Learning a binding site on a DUF317 domain-containing protein, one swap at a time

The target is a DUF317 domain-containing protein from Streptomycetaceae, and the binder is a 92-residue minibinder.

Target sequence: MTWASWTTRGVYSGHGGVLTEEVGPLSGDLTVHTTWADDTAQITVQYTDAADWFTMSGSPVPCSSEEESRSLHEAVVNAVRRGSAATVPAACLEPDRPAGESAAE
Starting binder sequence: MKKKEITIPFKNKPLRIYYEAEDKSDDDDDYYKFKVSFESDDSSSDFKEIIELEEKIKKEVKKETGLNSKFYDSIMRHNGNKIEMFIWMKAA

Structure prediction before any mutation:
């Protein structure tokens, strides 16, 4: 069995935060965790250093490779920074097409 | 870099892990990077268990190094019975 996980701490959400299944919107200093296993990525968030983790809406998503899950995690982190009740981005399979300055090309 | 062995309590069992500082291979000198490796015959892919294990390892490595840095990123991979973890901490 093979799995991988990605964790990014200290992601400050934009206004409106991120939408979660368990408690609705979360905003502030968030930690993002992505687990890839079994061709699926699960994305969870917490207030940084809190005990509870919440499922980001749009999760789980199909994800066919570890490299795809890395790209998805990066896209999620950027979505959290944008805020506006963010959900898991749908178009994260290619690392070269996000909108915005840092994602050009 | 010299590997260090520590034993941590996890789920009422001792877990032996090895960690070592890694050379920075990019231009970002604001981070400390550590590699953690160990064997586990537990193949669970439950994300809550994975998170619990990650958090325990990160806290123990920070304690052992004495660094007053904040965690930044981590990656954990499970392949067979081997686990490798990479931890980035932002330098103070």
């Amino acid at each position: 069995m093979t799995w991988a996980s990605w964790t990014t701490r200290g992601v400050y959400s934009g206004h409106g935060g991120v939408l979660t299944e368990e408690v609705g919107p979360l905003s502030g200093d968030l930690t993002v965790h992505t687990t890839w296993a079994d061709d699926t990525a699960q994305i969870t968030v917490q207030y940084t250093d809190a005990a509870d983790w919440f499922t980001m809406s749009g999760s789980p998503v199909p994800c066919s490779s570890e490299e795809e899950s890395r790209s998805l995690h990066e896209a999620v982190v950027n979505a959290v920074r944008r805020g506006s009740a963010a959900t898991v981005p749908a178009a994260c399979l290619e690392p070269d097409r996000p909108a915005g300055e840092s994602a050009a090309e | 870099m010299k590997k260090k062995e520590i034993t941590i309590p996890f789920k009422n069992k001792p877990l032996r892990i090895y960690y070592e500082a890694e050379d920075k291979s990019d231009d970002d000198d604001d981070y400390y990077k550590f590699k953690v490796s160990f064997e586990s015959d537990d193949s669970s892919s439950d994300f809550k268990e994975i998170i619990e294990l990650e958090e325990k390892i990160k806290k123990e490595v920070k304690k052992e190094t004495g660094l007053n840095s904040k965690f930044y990123d981590s990656i954990m991979r499970h392949n067979g019975n081997k686990i490798e973890m990479f931890i980035w901490m932002k330098a103070a």

Both the structures and the outcomes here are computed, not measured, so read every statement about binding as a model's prediction.

Q: Is binding impaired by Ile75Phe, a single swap in the binder's fourth strand?

A: Not at all; it is predicted to be enhanced, and this design becomes the incumbent. Ile75 rests against the target's Trp6. Phe75 keeps that contact and also reaches the target's Glu66. A likely reason is that a larger, aromatic side chain covers more of Trp6 than isoleucine can. Nearby, the binder's His78 loses a hydrogen bond to the target's Trp3 but now packs against Met1, so the gain isn't free of small trades.

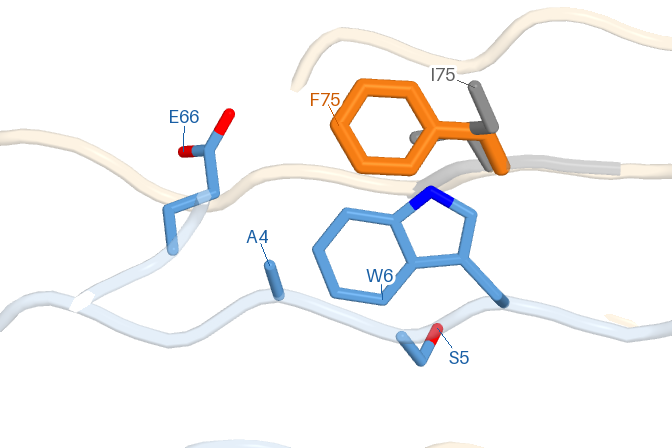
Close-up of Ile75Phe, with the old side chain in gray, the new one in orange and the target's Ala4, Ser5, Trp6 and Glu66 in blue. Only one of the repeated predictions is pictured each time, with dashes for its possible hydrogen bonds; the description keeps to bonds found in a majority of the models.

Q: Label the Ser25Thr, Phe47Val, His78Arg variant as gain, loss, or neutral with respect to binding.

A: Gain, by prediction, and all three swaps are carried forward. Residue 25 is in a loop with no steady contact to the target, before or after. On the first helix, Phe47 packs against the target's Thr35, Gln42 and Thr44; the smaller Val47 keeps the first two and gives up Thr44. On strand 4, His78 uses its side chain to hydrogen-bond the backbone of the target's Met1. Arg78 loses that bond and the packing on Met1, but stays against Trp3 and keeps the backbone pairing there. The contacts at the swapped positions mostly shrink, so they don't explain the gain, and the three swaps can't be separated.

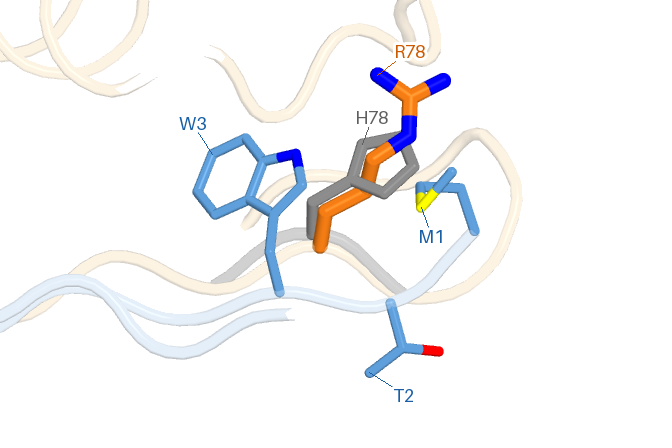
Close-up of His78Arg, with the target's Met1, Thr2 and Trp3.

Q: Does combining Tyr72Glu with Arg77Asn improve complementarity at the interface with the target?

A: No, predicted binding is essentially unchanged, and the incumbent stays. Both residues are on strand 4. Residue 72 pairs with the target's Arg9 through backbone atoms, and that pairing survives the change of side chain. Arg77 forms a salt bridge with the target's Glu66; Asn77, which has no charge, makes a hydrogen bond to Glu66 instead and still packs on Ala4. Perhaps that polar replacement is enough to hold the design level, though a small effect from one swap could be hiding an opposite one from the other.

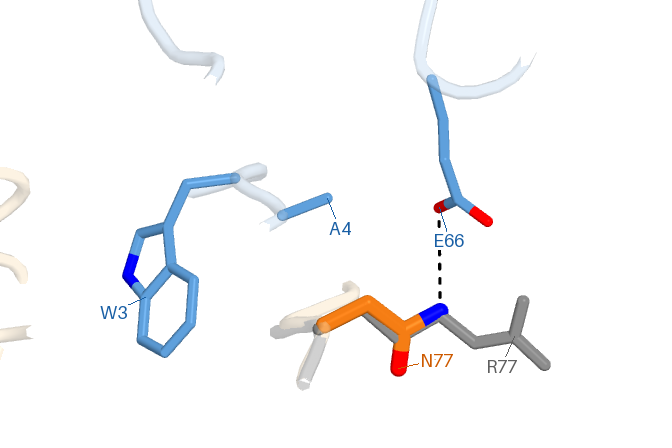
Close-up of Arg77Asn, with the target's Trp3, Ala4 and Glu66.

Q: If we make Asp73Glu and Arg77Val together, do we lose affinity?

A: No, affinity is predicted to hold, with no gain either, so the incumbent remains. Glu73 is one carbon longer than Asp73 and keeps its negative charge, and it still hydrogen-bonds the target's Thr8, though it no longer packs there. Val77 can't form a salt bridge, so the link to the target's Glu66 disappears, while the contact with Ala4 persists. The inference is that this salt bridge contributes little on balance, unless Glu73 is quietly making up for its loss.

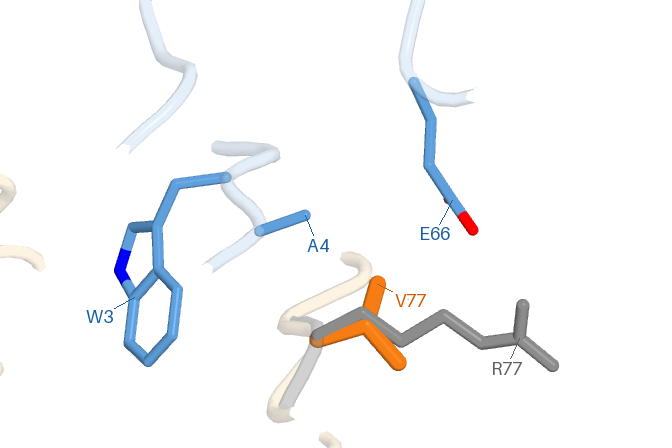
Close-up of Arg77Val, with the target's Trp3, Ala4 and Glu66.

Q: Is binding to the target worse or better with Lys35Arg?

A: Neither; it is predicted to be about the same, and the incumbent is kept. Residue 35 is on the binder's third strand and has no steady contact with the target in either form. The swap also keeps the positive charge. A like-for-like change away from the interface gives binding little reason to move.

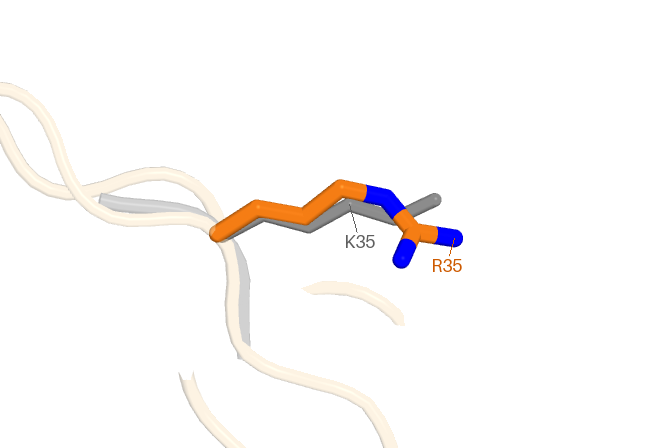
Close-up of Lys35Arg, where no target residue is close enough to be drawn.

Q: Is binding impaired by Tyr72Ala plus Arg78Lys?

A: No, the prediction is that it improves, and the design with both swaps is the new incumbent. Ala72 keeps the backbone pairing with the target's Arg9, just as Glu72 did, which shows how little that bond depends on the side chain. Lys78 keeps the positive charge, the backbone pairing with Trp3 and the packing on its ring. The only recorded change is a loss: the binder's Asp73 stops packing on Thr8. The contacts therefore leave the gain unexplained, and it belongs to the pair.

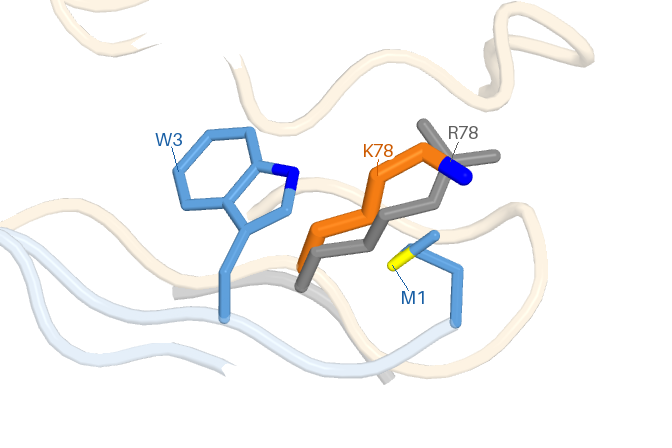
Close-up of Arg78Lys, with the target's Met1 and Trp3.

Q: Label the Phe71Tyr, Ala72Leu, Ile83Met variant as gain, loss, or neutral with respect to binding.

A: Loss, as modelled, so the incumbent stands. Residue 71, in the loop before strand 4, only grazes the target's Arg9 as either Phe or Tyr. Met83, on strand 5, gains a firmer contact with Trp3. The clearest damage is at 72, where Leu72 no longer makes the backbone pairing with Arg9 that Ala72 has. Next to it, Asp73 trades its hydrogen bond with Thr8 for one to Arg9's backbone. The bulkier Leu72 may be disturbing the strand's edge, but with three swaps at once that remains a suspicion.

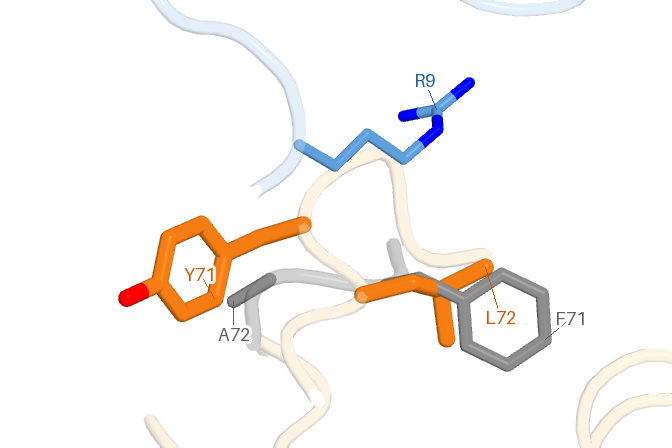
Close-up of Ala72Leu and Phe71Tyr, with the target's Arg9.

Q: Does the set Ile17Val, Asp73Gly, Asn79Gln improve complementarity at the interface with the target?

A: No, predicted binding is about level, and the incumbent is retained. Ile17 sits on strand 2 without steady target contact, and so does Val17. Residue 79, on strand 4, lightly brushes Met1 and Thr2 as either Asn or Gln. The real change is at 73: glycine has no side chain to hydrogen-bond the target's Thr8, so that bond goes. The binder's Phe71 meanwhile settles against Thr7 and Arg9, which may offset the loss.

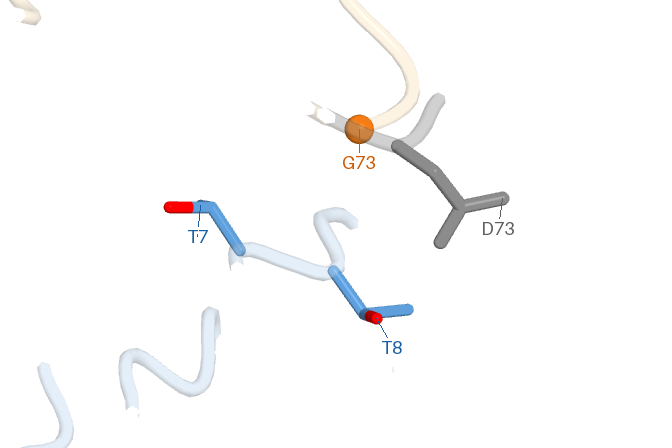
Close-up of Asp73Gly, with the target's Thr7 and Thr8.

Q: If we make Phe71Pro and Asp73Phe, do we lose affinity?

A: No, affinity is predicted to be kept, and the incumbent doesn't change. Pro71 touches the target's Arg9 only slightly, as Phe71 does. Phe73 gives up the hydrogen bond to Thr8 and instead packs across the target's Trp6, Thr7 and Thr8. At the same time the binder's Lys70 comes close to Arg9, placing two positive charges side by side, although it also forms a salt bridge with the target's Asp49. That repulsion may cancel some of what the new packing offers.

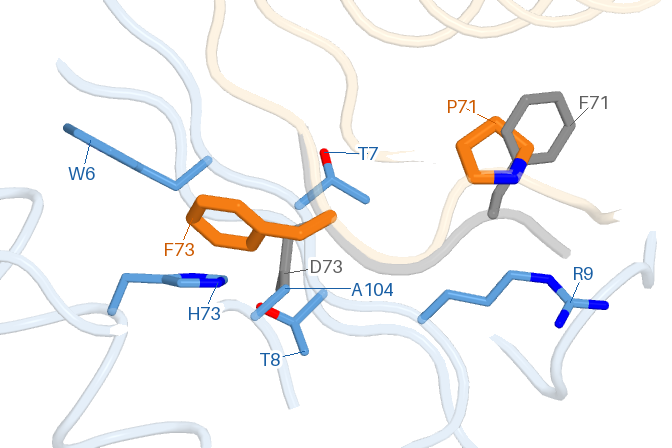
Close-up of Asp73Phe and Phe71Pro, with the target's Trp6, Thr7, Thr8, Arg9, His73 and Ala104.

Q: Is binding to the target worse or better with Lys70Glu, Asp73Phe and Phe86Ile?

A: Better, according to the prediction, and all three swaps enter the incumbent. In the loop before strand 4, Lys70 barely meets the target's Arg9, whereas Glu70 forms a salt bridge with it. Phe73 exchanges the hydrogen bond to Thr8 for packing on the same residue. Residue 86, on strand 5, has no steady target contact either way. Opposite charges at 70 and Arg9 are a plausible source of the gain, since Phe73 came without one in the design with Pro71. Still, no variant tests Glu70 alone.

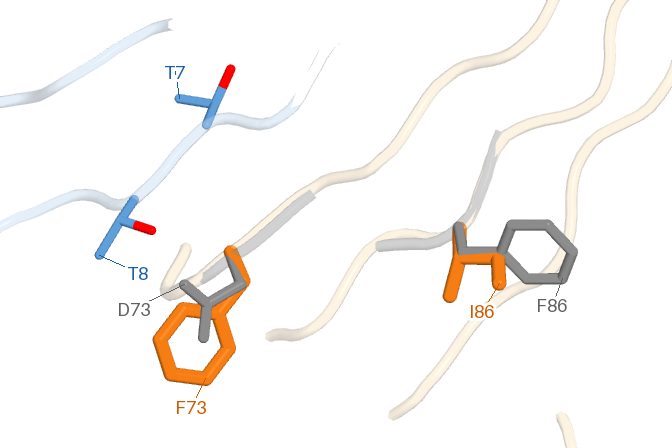
Close-up of Asp73Phe and Phe86Ile, with the target's Thr7 and Thr8.

Q: Is binding impaired by Ser45Glu?

A: No, it is predicted to be preserved, without improvement, so the incumbent continues. Ser45 lies in the loop before the first helix and packs on the target's Trp3. Glu45 leaves Trp3 for Met1 and Ala37, and its negative charge ends up near the target's Asp38, also negative. New contacts and like-charge repulsion may roughly balance.

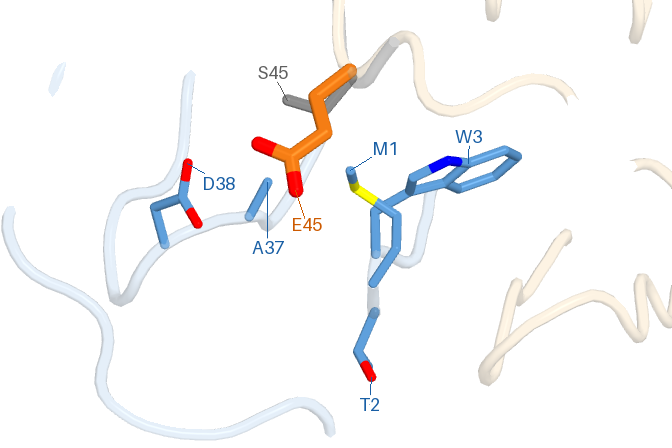
Close-up of Ser45Glu, with the target's Met1, Thr2, Trp3, Ala37 and Asp38.

Q: Label the Glu70Trp, Ser74Asp, Lys78Glu variant as gain, loss, or neutral with respect to binding.

A: Loss, by prediction, and the incumbent holds. Trp70 only skims the target's Arg9, so the salt bridge made by Glu70 is gone. Asp74 keeps the backbone pairing with Thr7 and adds a hydrogen bond to it. Glu78 still pairs with and packs on Trp3, but its charge is reversed. The binder's Gly80 also loses its backbone bond to Met1. Giving up the charge pair with Arg9 is a reasonable suspect, but the three swaps share the blame.

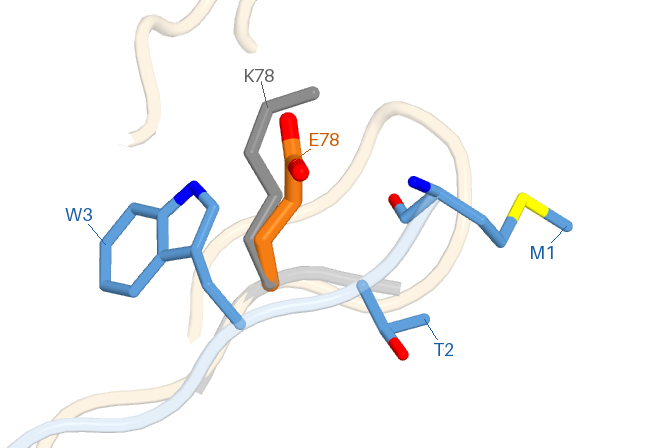
Close-up of Lys78Glu, with the target's Met1, Thr2 and Trp3.

Q: Does Ser44Val with Lys78Arg improve complementarity at the interface with the target?

A: No, predicted binding stays about where it was, and so does the incumbent. Residue 44, in the loop before the first helix, uses its own backbone to hydrogen-bond the target's Trp3, so Val44 can make the same bond. Arg78 keeps the pairing and packing on Trp3 and adds Met1, while the binder's Ser45 loses its contact with Trp3. Both swaps leave the main features in place, including the positive charge at 78, which fits a level result.

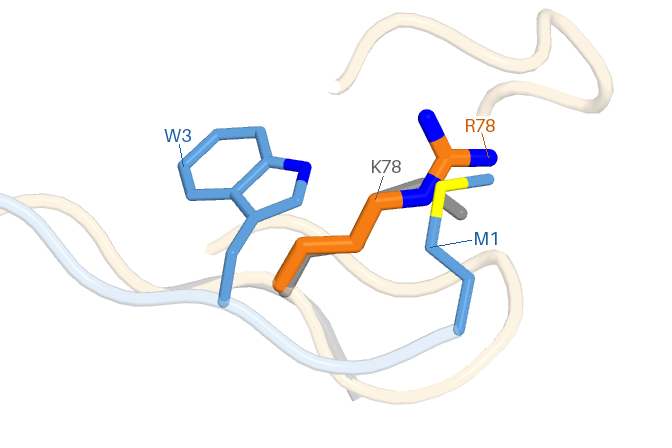
Close-up of Lys78Arg, with the old binder laid onto the new pose and the target's Met1 and Trp3 shown.

Q: If we make Phe73Met, do we lose affinity?

A: No, affinity is predicted to be kept, though not raised, and the incumbent stays. Residue 73 faces the target's Thr8 from strand 4, and Met73 packs on it just as Phe73 does. Both side chains are large and mostly nonpolar, so the ring itself seems not to be essential here.

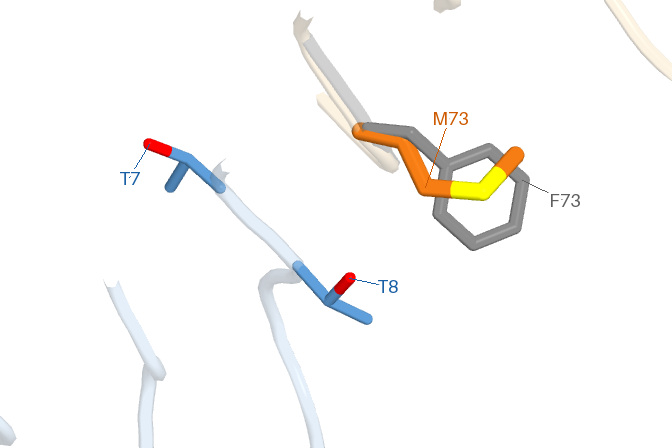
Close-up of Phe73Met, with the target's Thr7 and Thr8.

Q: Is binding to the target worse or better with Trp88Lys?

A: Neither; the model sees it as unchanged, and the incumbent is kept. Residue 88 is on strand 5, near the binder's end, and has no steady target contact as Trp or Lys. Small shifts appear elsewhere: the binder's Glu54 gains a hydrogen bond to Ser5, and Phe73 moves its packing from Thr8 to Trp6. Even a drastic change of chemistry matters little where the target isn't being touched.

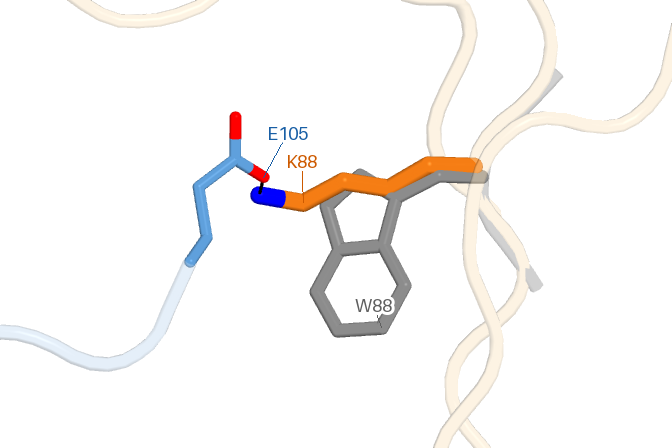
Close-up of Trp88Lys, with the target's Glu105.

Q: Is binding impaired by Phe73Tyr?

A: No, it is predicted to be preserved, and the incumbent is not displaced. Tyr73 packs on the target's Thr8 as Phe73 does. The added hydroxyl makes no recorded hydrogen bond with the target, so it has no visible way to improve on the plain ring.

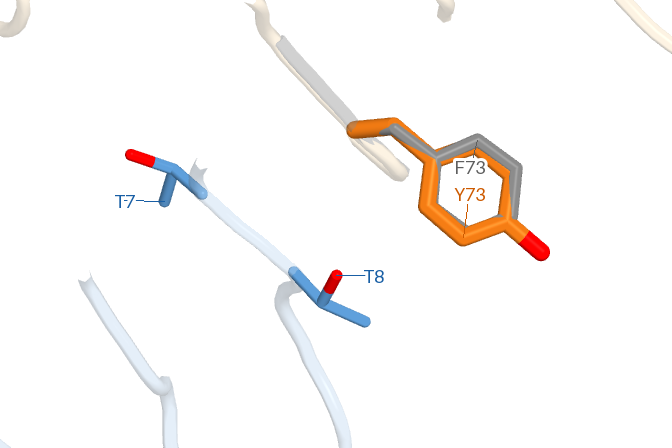
Close-up of Phe73Tyr, with the target's Thr7 and Thr8.

Q: Label the Ile51His, Glu55Leu, Gly80Ile variant as gain, loss, or neutral with respect to binding.

A: Loss, as predicted, so the incumbent remains. On the first helix, Ile51 packs on the target's His33 and Trp53. His51 keeps both and adds Thr44, with hydrogen bonds to His33 and Thr44. Leu55 drops the light touch that Glu55 has on Gln46 and Trp53. Ile80, in the loop after strand 4, keeps the backbone bond to Met1. The contact list looks richer at 51, yet the design does worse, so the contacts don't explain the loss, nor say which swap causes it.

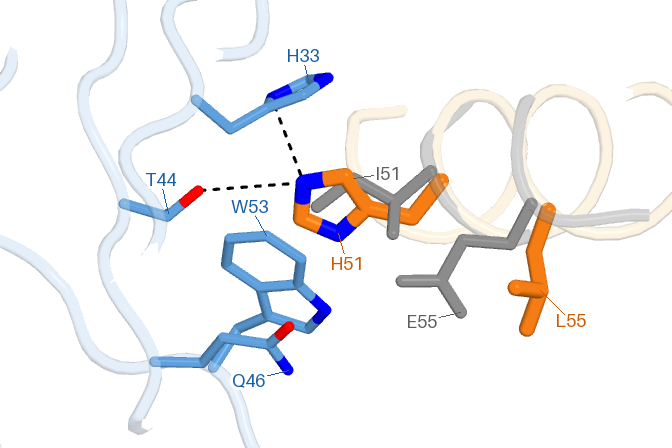
Close-up of Ile51His and Glu55Leu, with the target's His33, Thr44, Gln46 and Trp53.

Q: Does Asn81Asp with Ile83Val improve complementarity at the interface with the target?

A: No, predicted binding is unchanged, and the incumbent stays in place. Residue 81, in a loop, has no steady target contact in either form. Ile83, on strand 5, only grazes Trp3, and the shorter Val83 loses even that. So slight a contact probably has little to give up.

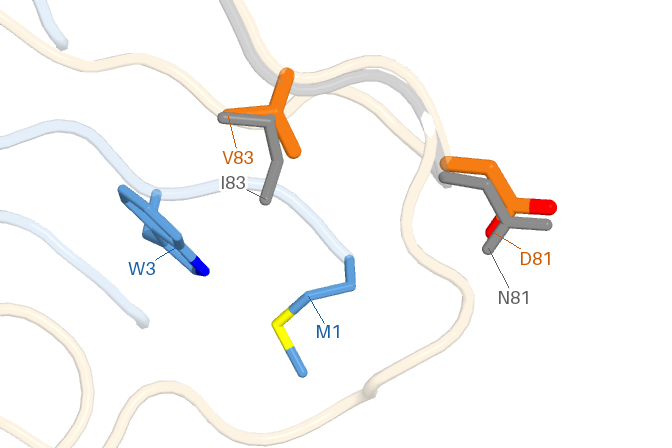
Close-up of Ile83Val and Asn81Asp, with the target's Met1 and Trp3.

Q: If we make Glu55Ile, Arg77Phe and Gly80Ile, do we lose affinity?

A: Yes, affinity is predicted to fall, and the incumbent is kept. Phe77 replaces the salt bridge to the target's Glu66 with packing on Thr2, Ala4 and Glu66. Ile55 keeps a faint touch on Trp53 but not on Gln46, and Ile80 retains the backbone bond to Met1. Losing the salt bridge is unlikely to be the whole story, because Val77 also lost it in a design that stayed level. The cause can't be assigned to one swap.

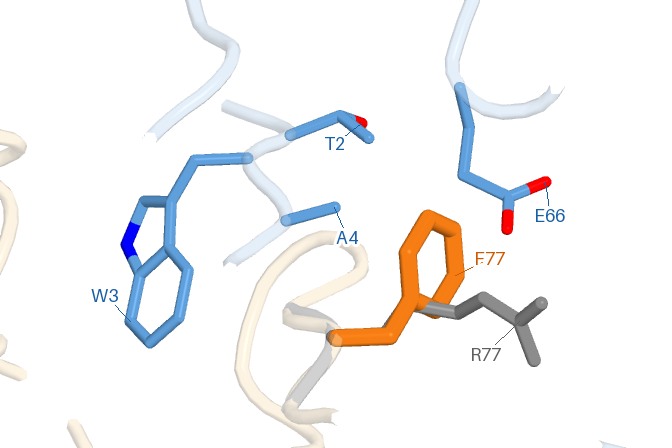
Close-up of Arg77Phe, with the target's Thr2, Trp3, Ala4 and Glu66.

The overall best is the design that brought in Glu70, Phe73 and Ile86, on top of Thr25, Val47, Ala72, Phe75 and Lys78. It is predicted to be far better than the starting binder.

Final binder sequence: MKKKEITIPFKNKPLRIYYEAEDKTDDDDDYYKFKVSFESDDSSSDVKEIIELEEKIKKEVKKETGLNSEFAFSFMRKNGNKIEMIIWMKAA

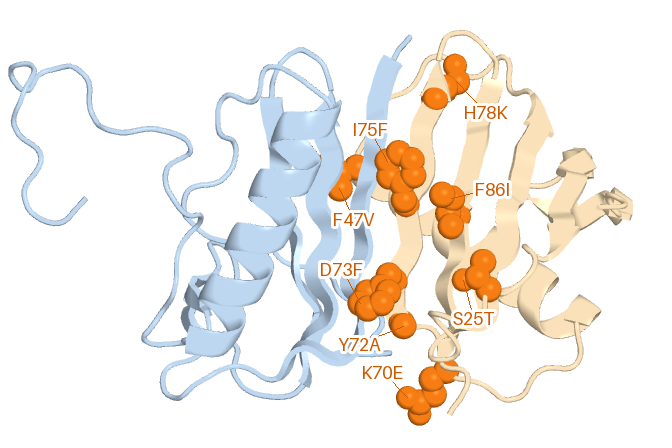
The whole final complex, with the target in pale blue, the binder in pale orange and the side chains that differ from the start as orange spheres.

What does this target want from a binder? The predictions favor a strand running along the target's Trp3 to Arg9, held by backbone pairing from binder residues 72, 74, 76 and 78. At 72, the small Ala72 sits in the best design, while Leu72 appears in a weaker one that lost the pairing. At 75, a large aromatic side chain against Trp6 is the best-supported choice, since Phe75 was tested alone. At 73, Phe, Met and Tyr are about equal, so bulk against Thr8 seems to suffice.

Charge deserves attention at the strand's ends. A negative residue at 70 suits the target's Arg9, and a positive one at 78 is the safer choice beside Trp3, though both lessons come from combined swaps. Arg77 can pair with Glu66, but Asn or Val there appears tolerable.

The first helix adds Val47 against Thr35 and Gln42, Ile50 on Trp3, Ile51 on His33 and Trp53, and Glu54 hydrogen-bonding Thr7. The loop before it contributes the backbone of residue 44, which tolerates Ser or Val. Be wary of replacing Glu55 with a greasy residue or Gly80 with Ile: both changes occur in two weaker designs, always together and with a third swap. Finally, expect little from single changes at positions that don't touch the target, such as 35 and 88.